Researcher: The target is a YbjN domain-containing protein from Qipengyuania.

Target sequence: MTNFGTAILVAGASLALSGASAMAQGSETIGTFSRSDLEVALGANDTKWEAHPDNNSINVIFSNGFHANAALMACEDSDILENCYGTSILATFAPPENASPADIAEAVSAYNYRQNFGRAYVDPEGTLSVRIYIISDGGITRENYRRQIELWSMSLEKLYGYFDSAE

Starting minibinder: MDRLFLLNAFYFLDESNLKYLTEEEREIYRAARKAYAAYNSAALYSEEEKEKRFKKLKEVAKELLGILIEKGVPGKEKYKEVLKE

Folding the sequences together gives this model.
């Protein structure tokens, strides 16, 4: 891969790695998202996913058990999901049964203050939501795309810690 | 069936379905969304809690689905078999 010859240096170019072919795939830059790009990224994160039967989104179950809906946005042609500039992933949750509206607002604020990979909010129907939006503009590597999705999914595990001093 | 039912339930919780619902029927929509969100939260808990919340989700999602099918909402007729459970 890199010609450092010594893993000890490790301070050199980032490595990873199973081989030149695998590094080239992960370091490949894409300037737009296609449906296939999203599906590959989900597969690389060990998700179970299934195309939504009636619209262009994907239903996802992450390895940590959380369900979400992933959709491509800002597409030149939304019928074929090509040349899209955005990816949106949304998960919805119930607050703990004993959480007051003030508890919910505090937890949302704490999530947004402490986590870097998503935003939490309460929607108009009262549902606690966490979303990420990823853009391709200016180029994104396939590994970066996969990594942002992974980190966002892990941040969902932390949401409930912000509700509750008793648990 | 449980996984397919859950994924399909998420589909008819889409906000695009609100335009077909009366204000009274939107209460059922809200209940279904809450049940789905509660089920999703069960990933933090136990298998017993997951099962309890899945049963609730199934009840409210079937009610909403029945309404959407009766109103002829595009694409919902194919989920008719979900109502038979």
């Amino acid at each position: 891969m890199t010609n450092f010859g010594t893993a000890i240096l490790v301070a050199g170019a980032s490595l990873a790695l199973s081989g030149a072919s695998a590094m080239a795939q992960g370091s490949e830059t894409i300037g737009t998202f296609s449906r296939s790009d999203l599906e590959v990224a989900l597969g690389a994160n060990d998700t179970k996913w299934e195309a939504h039967p009636d619209n262009n989104s994907i239903n996802v179950i992450f390895s940590n058990g959380f369900h979400a809906n992933a959709a491509l946005m800002a597409c030149e042609d939304s019928d074929i999901l090509e040349n899209c500039y955005g990816t949106s992933i949304l998960a919805t949750f119930a607050p703990p049964e004993n959480a007051s509206p003030a508890d919910i607002a505090e937890a949302v604020s704490a999530y947004n203050y402490r986590q870097n990979f998503g935003r939490a909010y309460v929607d108009p129907e009262g549902t606690l939501s966490v979303r990420i939006y990823i853009i391709s503009d200016g180029g994104i590597t396939r590994e970066n795309y996969r990594r942002q999705i992974e980190l966002w999914s892990m941040s969902l595990e932390k949401l409930y810690g912000y509700f509750d001093s008793a648990e | 069936m449980d996984r397919l039912f859950l994924l399909n339930a998420f589909y008819f919780l889409d906000e695009s379905n609100l335009k077909y619902l009366t204000e009274e029927e939107r209460e059922i929509y809200r209940a279904a969304r809450k049940a789905y969100a509660a089920y999703n939260s069960a990933a933090l808990y136990s298998e017993e809690e997951k099962e309890k919340r899945f049963k609730k989700l199934k009840e409210v999602a079937k009610e909403l689905l029945g309404i959407l099918i009766e109103k002829g909402v595009p694409g919902k007729e194919k989920y008719k078999e979900v109502l038979k459970e």

Modeller: Every structure and every effect on binding here is predicted by computation, not measured.

Researcher: How would you sum up the binding consequence of A38F with A43P?

Modeller: A large predicted decline, with no reliable pose. In the binder's third helix, Ala38 only grazes the target's Ala94, and Ala43 rests against its Gly65 and Phe66. Proline may distort the helix and phenylalanine may crowd the interface, but their effects cannot be separated.

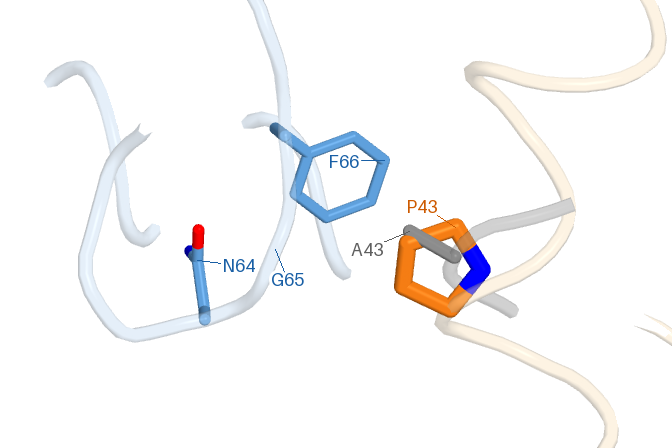
A43P beside the target's Asn64, Gly65 and Phe66, with the old side chain gray, the new one orange and target residues blue. In every panel, a dashed line is a polar contact in that particular model; the text follows the consensus of the predictions, so the two can differ.

Researcher: Claim: the variant with L7K and Y11H binds about as well as the incumbent, our best design so far. True or false?

Modeller: False; it is predicted to bind worse. In the binder's first helix, Leu7 packs against the target's Asn59 and forms a backbone hydrogen bond with it, while Tyr11 lies against the target's His52. A charged lysine and a smaller ring may pack less well, though no dependable pose emerges to show it.

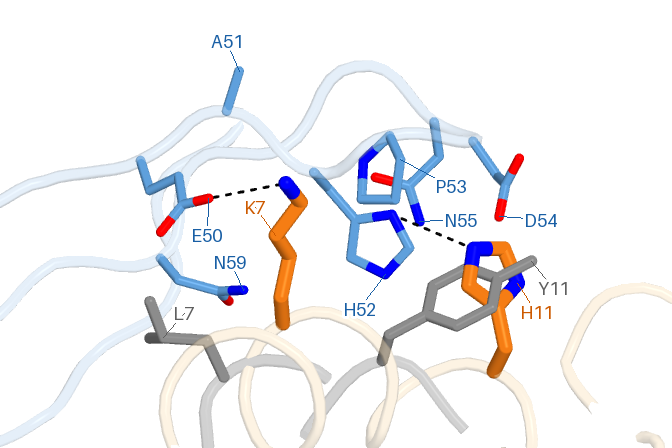
L7K and Y11H near the target's Glu50, His52 and Asn59.

Researcher: With L6N, is binding tightened or loosened?

Modeller: Loosened, going by the prediction, and the placement becomes uncertain. The binder's Leu6 has no consistent target contact here, so the contacts don't explain it. Asparagine favors helices less than leucine does and might unsettle the first helix.

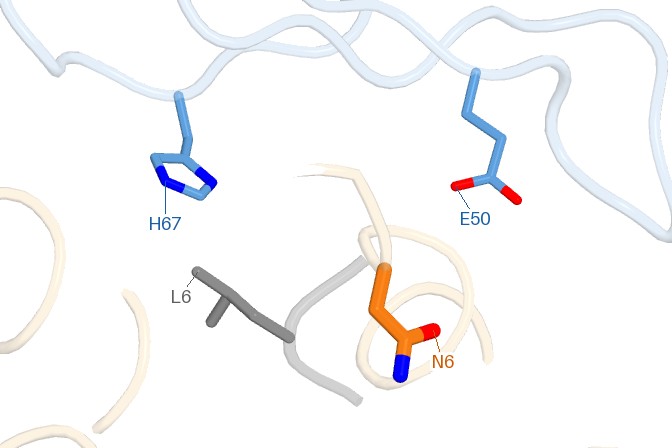
L6N laid onto the earlier design's pose, with the target's Glu50 and His67.

Researcher: True or false: with Y36N, the binder no longer binds as well as the incumbent.

Modeller: False; it is predicted to bind far better. The binder's Tyr36, in the third helix, only brushes the target's His67 and Thr92, whereas Asn36 hydrogen-bonds to His67. A short polar group seems to suit this spot better than a bulky ring. The binder's Leu7 also gains packing on the target's Ile61. This variant becomes the incumbent.

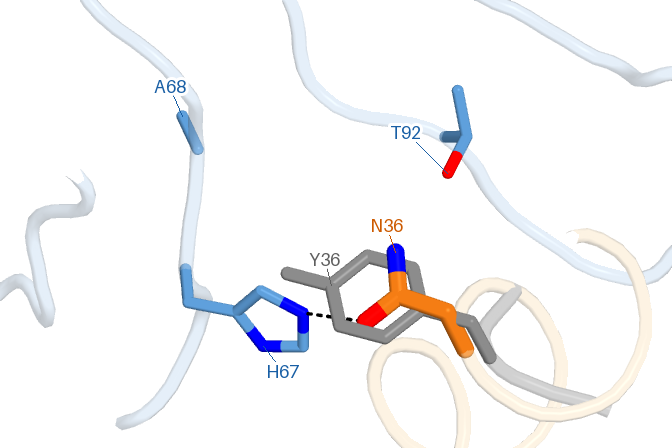
Y36N with the target's His67, Ala68 and Thr92.

Researcher: Do L7I and N40T together reduce the binder's hold?

Modeller: Yes, the modelled hold is greatly reduced, and no trustworthy pose remains. The incumbent's Leu7 packs on the target's Ile61 and His67. Its Asn40, in the third helix, hydrogen-bonds to the target's backbone at His67 and Thr92. Threonine is shorter and probably cannot bridge both, but this pair alone cannot assign blame.

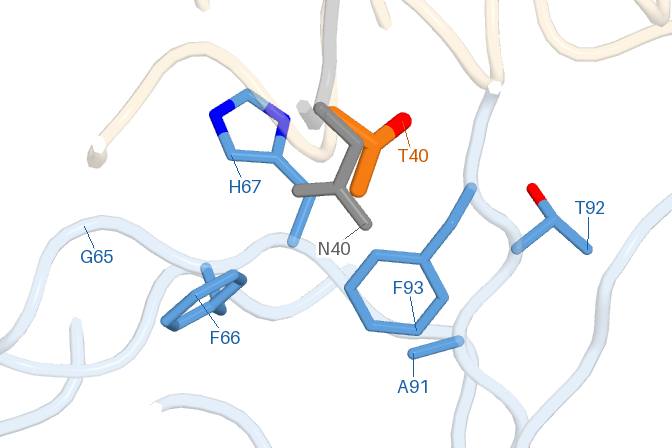
N40T with the target's Phe66, His67, Thr92 and Phe93.

Researcher: Does L44F make the binder stick better?

Modeller: Yes, predicted binding improves. The binder's Leu44, in the third helix, touches the target's Phe66 and Tyr160. Phe44 keeps both and also reaches the target's Phe93 and Glu157, so the larger ring probably fills this aromatic patch more fully. The binder's Tyr45 picks up packing on Tyr160, while its Ala43 loses the target's Gly65. L44F is carried forward.

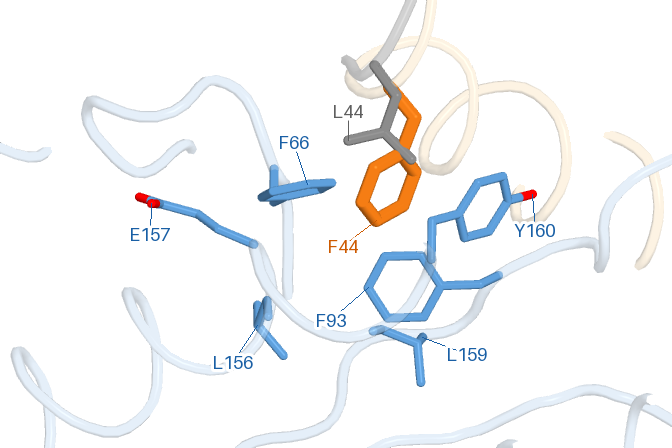
L44F among the target's Phe66, Phe93, Glu157 and Tyr160.

Researcher: What is the predicted binding consequence of L7I alone?

Modeller: None, or close to it, so the incumbent stays. The binder's Ile7 packs on the target's Asn59 and Ile61, giving up leucine's backbone bond to Asn59 and its contact with the target's His67. Either hydrophobic shape seems acceptable. That points to N40T as the problem in the earlier pair, although the background now includes L44F.

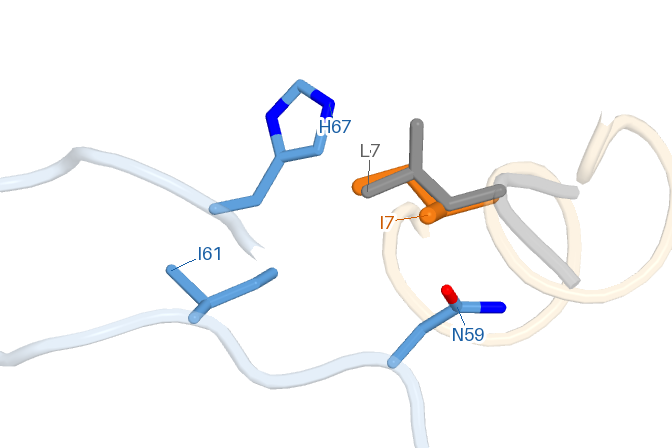
L7I with the target's Asn59, Ile61 and His67.

Researcher: Claim: the variant with N8F and A43Q binds about as well as the incumbent. True or false?

Modeller: False; it is predicted to bind better. The binder's Asn8 hydrogen-bonds to the target's Glu50 and Asn59 and touches its His52, whereas Phe8 has no lasting contact. Where the binder's Ala43 touches only the target's Phe66, the longer Gln43 adds packing on Gly65 and a hydrogen bond to the Asn64 backbone.

The pose also shifts. The binder's Asp2 leaves the like-charged target Glu50 and forms a salt bridge with the target's Lys48, and both Asp2 and the binder's Phe5 pack on the target's Ile61. Either change could drive the gain, and both are kept.

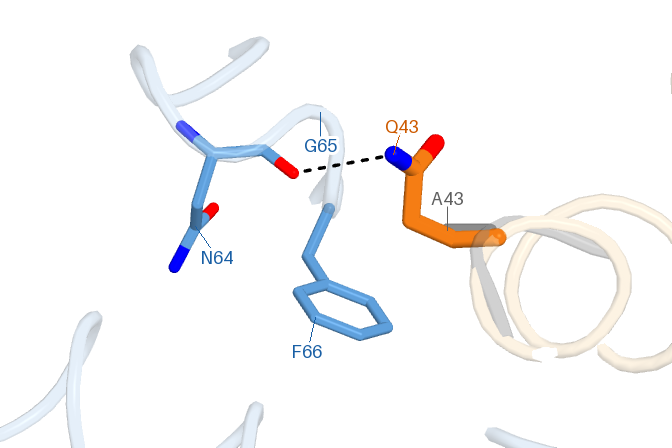
A43Q with the target's Asn64, Gly65 and Phe66.

Researcher: With F44Q, is binding tightened or loosened?

Modeller: Greatly loosened, according to the prediction. The binder's Gln44 keeps the target's Tyr160 but loses its Phe66, Phe93 and Glu157, and the pose moves. A flexible amide is presumably a poor substitute for a ring among aromatics. A new salt bridge from the binder's Lys78 to the target's Glu50 does not make up for it.

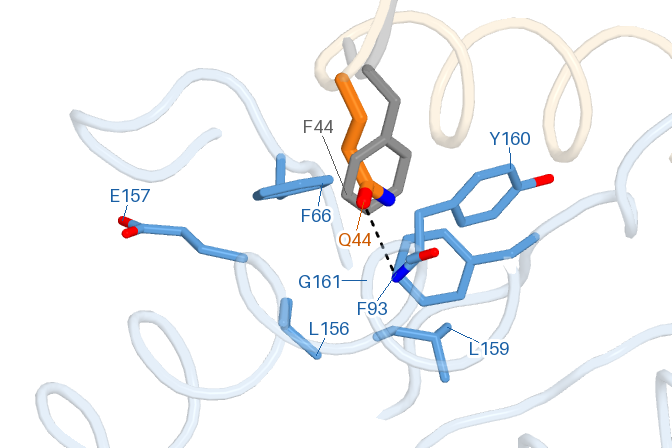
F44Q with the target's Phe66, Phe93, Glu157 and Tyr160.

Researcher: True or false: with F44Y, the binder no longer binds as well as the incumbent.

Modeller: True, it is expected to bind less well. The binder's Tyr44 keeps phenylalanine's packing partners and adds a hydrogen bond to the backbone of the target's Leu156. However, the pose shifts, and the binder's Asp2 loses the target's Lys48 and Ile61. Accommodating the hydroxyl may cost more than its bond returns.

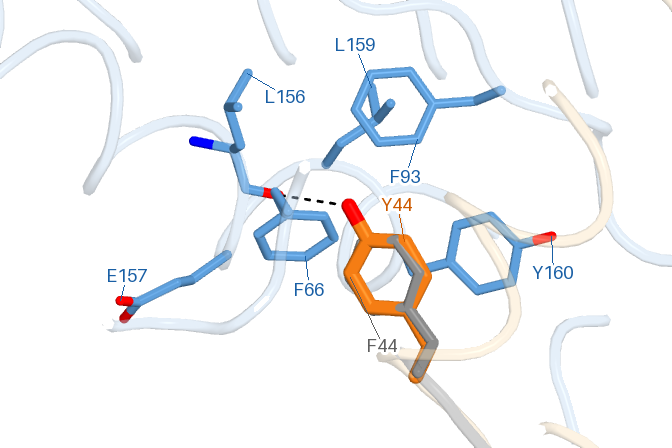
F44Y with the target's Phe66, Phe93, Leu156 and Tyr160.

Researcher: Does A38I reduce the binder's hold?

Modeller: Yes, the predicted hold drops sharply. The binder's Ile38 packs on the target's Ala94, which alanine hardly reaches, but the binder's Asp2 and Leu6 lose the target's Lys48. Branched bulk here may disturb how the whole binder sits. That would fit the earlier variant containing A38F, though proline confounds that case.

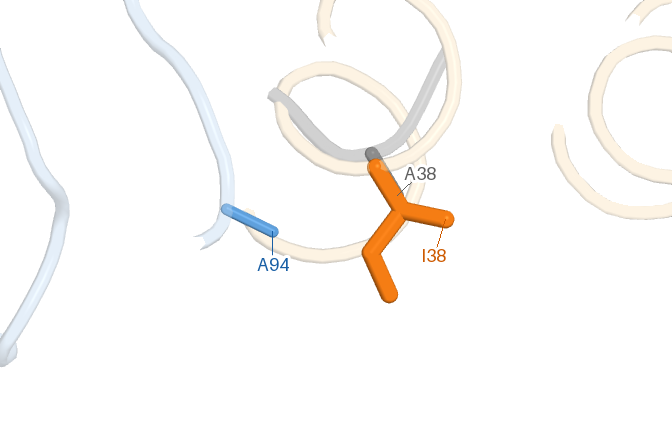
A38I beside the target's Ala94.

Researcher: Does F10D make the binder stick better?

Modeller: No, predicted binding gets worse. The binder's Phe10, in the first helix, lies against the target's Asn55. Asp10 touches the target's Asn59 instead, and the binder's Asp2 and Leu6 again lose the target's Lys48. A small charged group probably cannot replace the ring's broad packing surface.

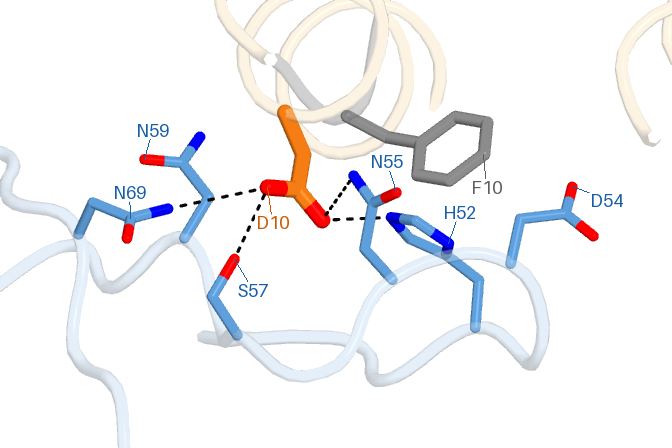
F10D near the target's His52, Asn55 and Asn59.

Researcher: What is the predicted binding consequence of R30M with Y45L?

Modeller: Decline. In the third helix, the binder's Arg30 forms a salt bridge with the target's Glu125, which uncharged Met30 can only lean on. The binder's Tyr45 packs against the target's Tyr160, which Leu45 scarcely reaches. Either loss could matter, as could the contacts that slip in the first helix.

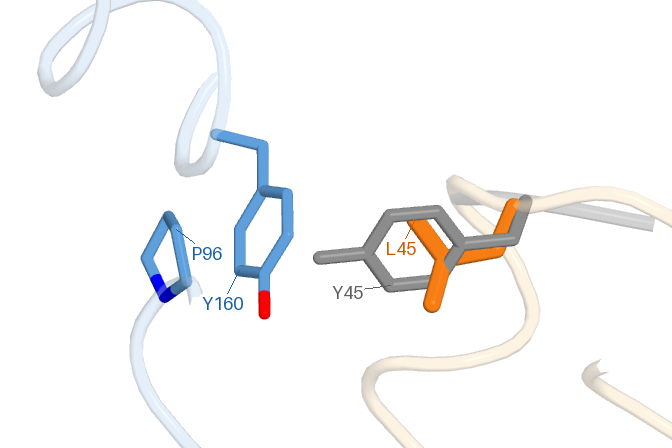
Y45L with the target's Pro96 and Tyr160.

Researcher: Claim: the N40S variant and the incumbent bind about equally. True or false?

Modeller: False; the variant is predicted to bind far worse. The binder's Ser40 still touches the target's His67 and Phe93 and bonds to its Thr92 backbone. It hydrogen-bonds to His67 too, but no longer to that residue's backbone, and the binder's Phe44 loses the target's Glu157. Asparagine's amide seems needed to span both backbone sites, which also fits the variant containing N40T.

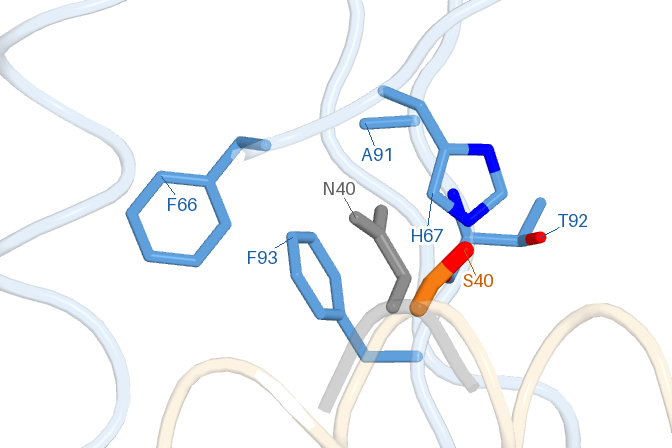
N40S with the target's His67, Thr92 and Phe93.

Researcher: With A37W, is binding tightened or loosened?

Modeller: Much looser in the prediction, with no credible pose. The binder's Ala37 nestles against the target's Thr92 and Phe93, close enough for a backbone-to-backbone hydrogen bond with its Ala94. Tryptophan most likely has no room there.

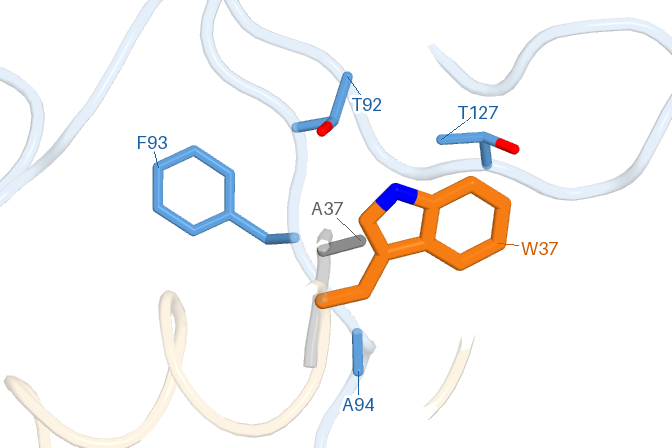
A37W with the target's Thr92, Phe93, Ala94 and Thr127.

Researcher: True or false: with D2Y and F44Y, the binder no longer binds as well as the incumbent.

Modeller: True, it is predicted to bind less well. The binder's Tyr2 has no stable contact, giving up aspartate's salt bridge to the target's Lys48 and its packing on Ile61. The binder's Tyr44 again bonds to the target's Leu156 backbone. Since F44Y alone also does worse, the cost of D2Y itself is unclear.

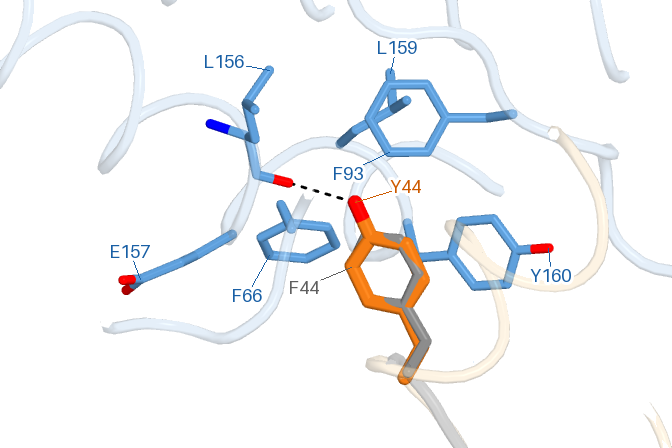
F44Y, from the variant also carrying D2Y, with the target's Phe66, Phe93, Leu156 and Tyr160.

Researcher: Which design comes out best overall?

Modeller: The one carrying N8F, Y36N, A43Q and L44F. It has a confidently modelled interface and is predicted to bind far better than the start.

Final sequence: MDRLFLLFAFYFLDESNLKYLTEEEREIYRAARKANAAYNSAQFYSEEEKEKRFKKLKEVAKELLGILIEKGVPGKEKYKEVLKE

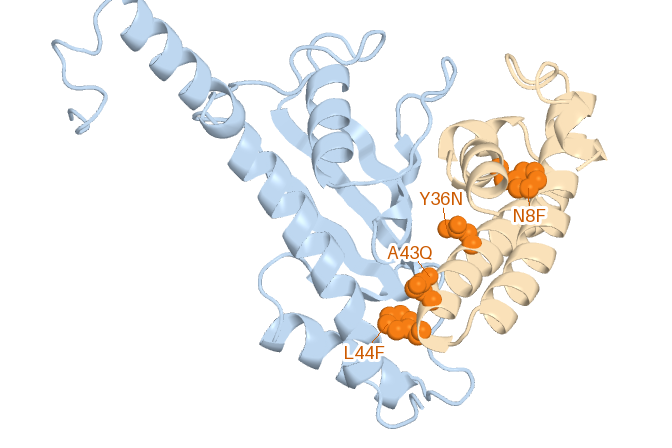
The whole final complex, with the target pale blue, the binder pale orange and side chains that differ from the start as orange spheres.

Researcher: What does this target want from a binder?

Modeller: The predictions favor a closely fitted third helix. That means alanine at binder positions 37 and 38, beside the target's Thr92 to Ala94, and Asn40 bridging the target's backbone at His67 and Thr92. They favor asparagine over tyrosine at binder position 36, and Phe44 against the target's Phe66, Phe93 and Tyr160.

The binder's Gln43 and Phe8 are supported only as a pair, and so are its Arg30 and Tyr45. Its Arg33 pairs with the target's Asp123, but is never varied. In the first helix, the predictions favor hydrophobic side chains at 6, 7 and 10, and the best design pairs its Asp2 with the target's Lys48.

They disfavor bulk at binder positions 37 and 38, a shorter side chain at 40, a polar group at 44 and probably proline at 43. An extra hydrogen bond or contact is no guarantee, since several variants gain one and still lose predicted binding.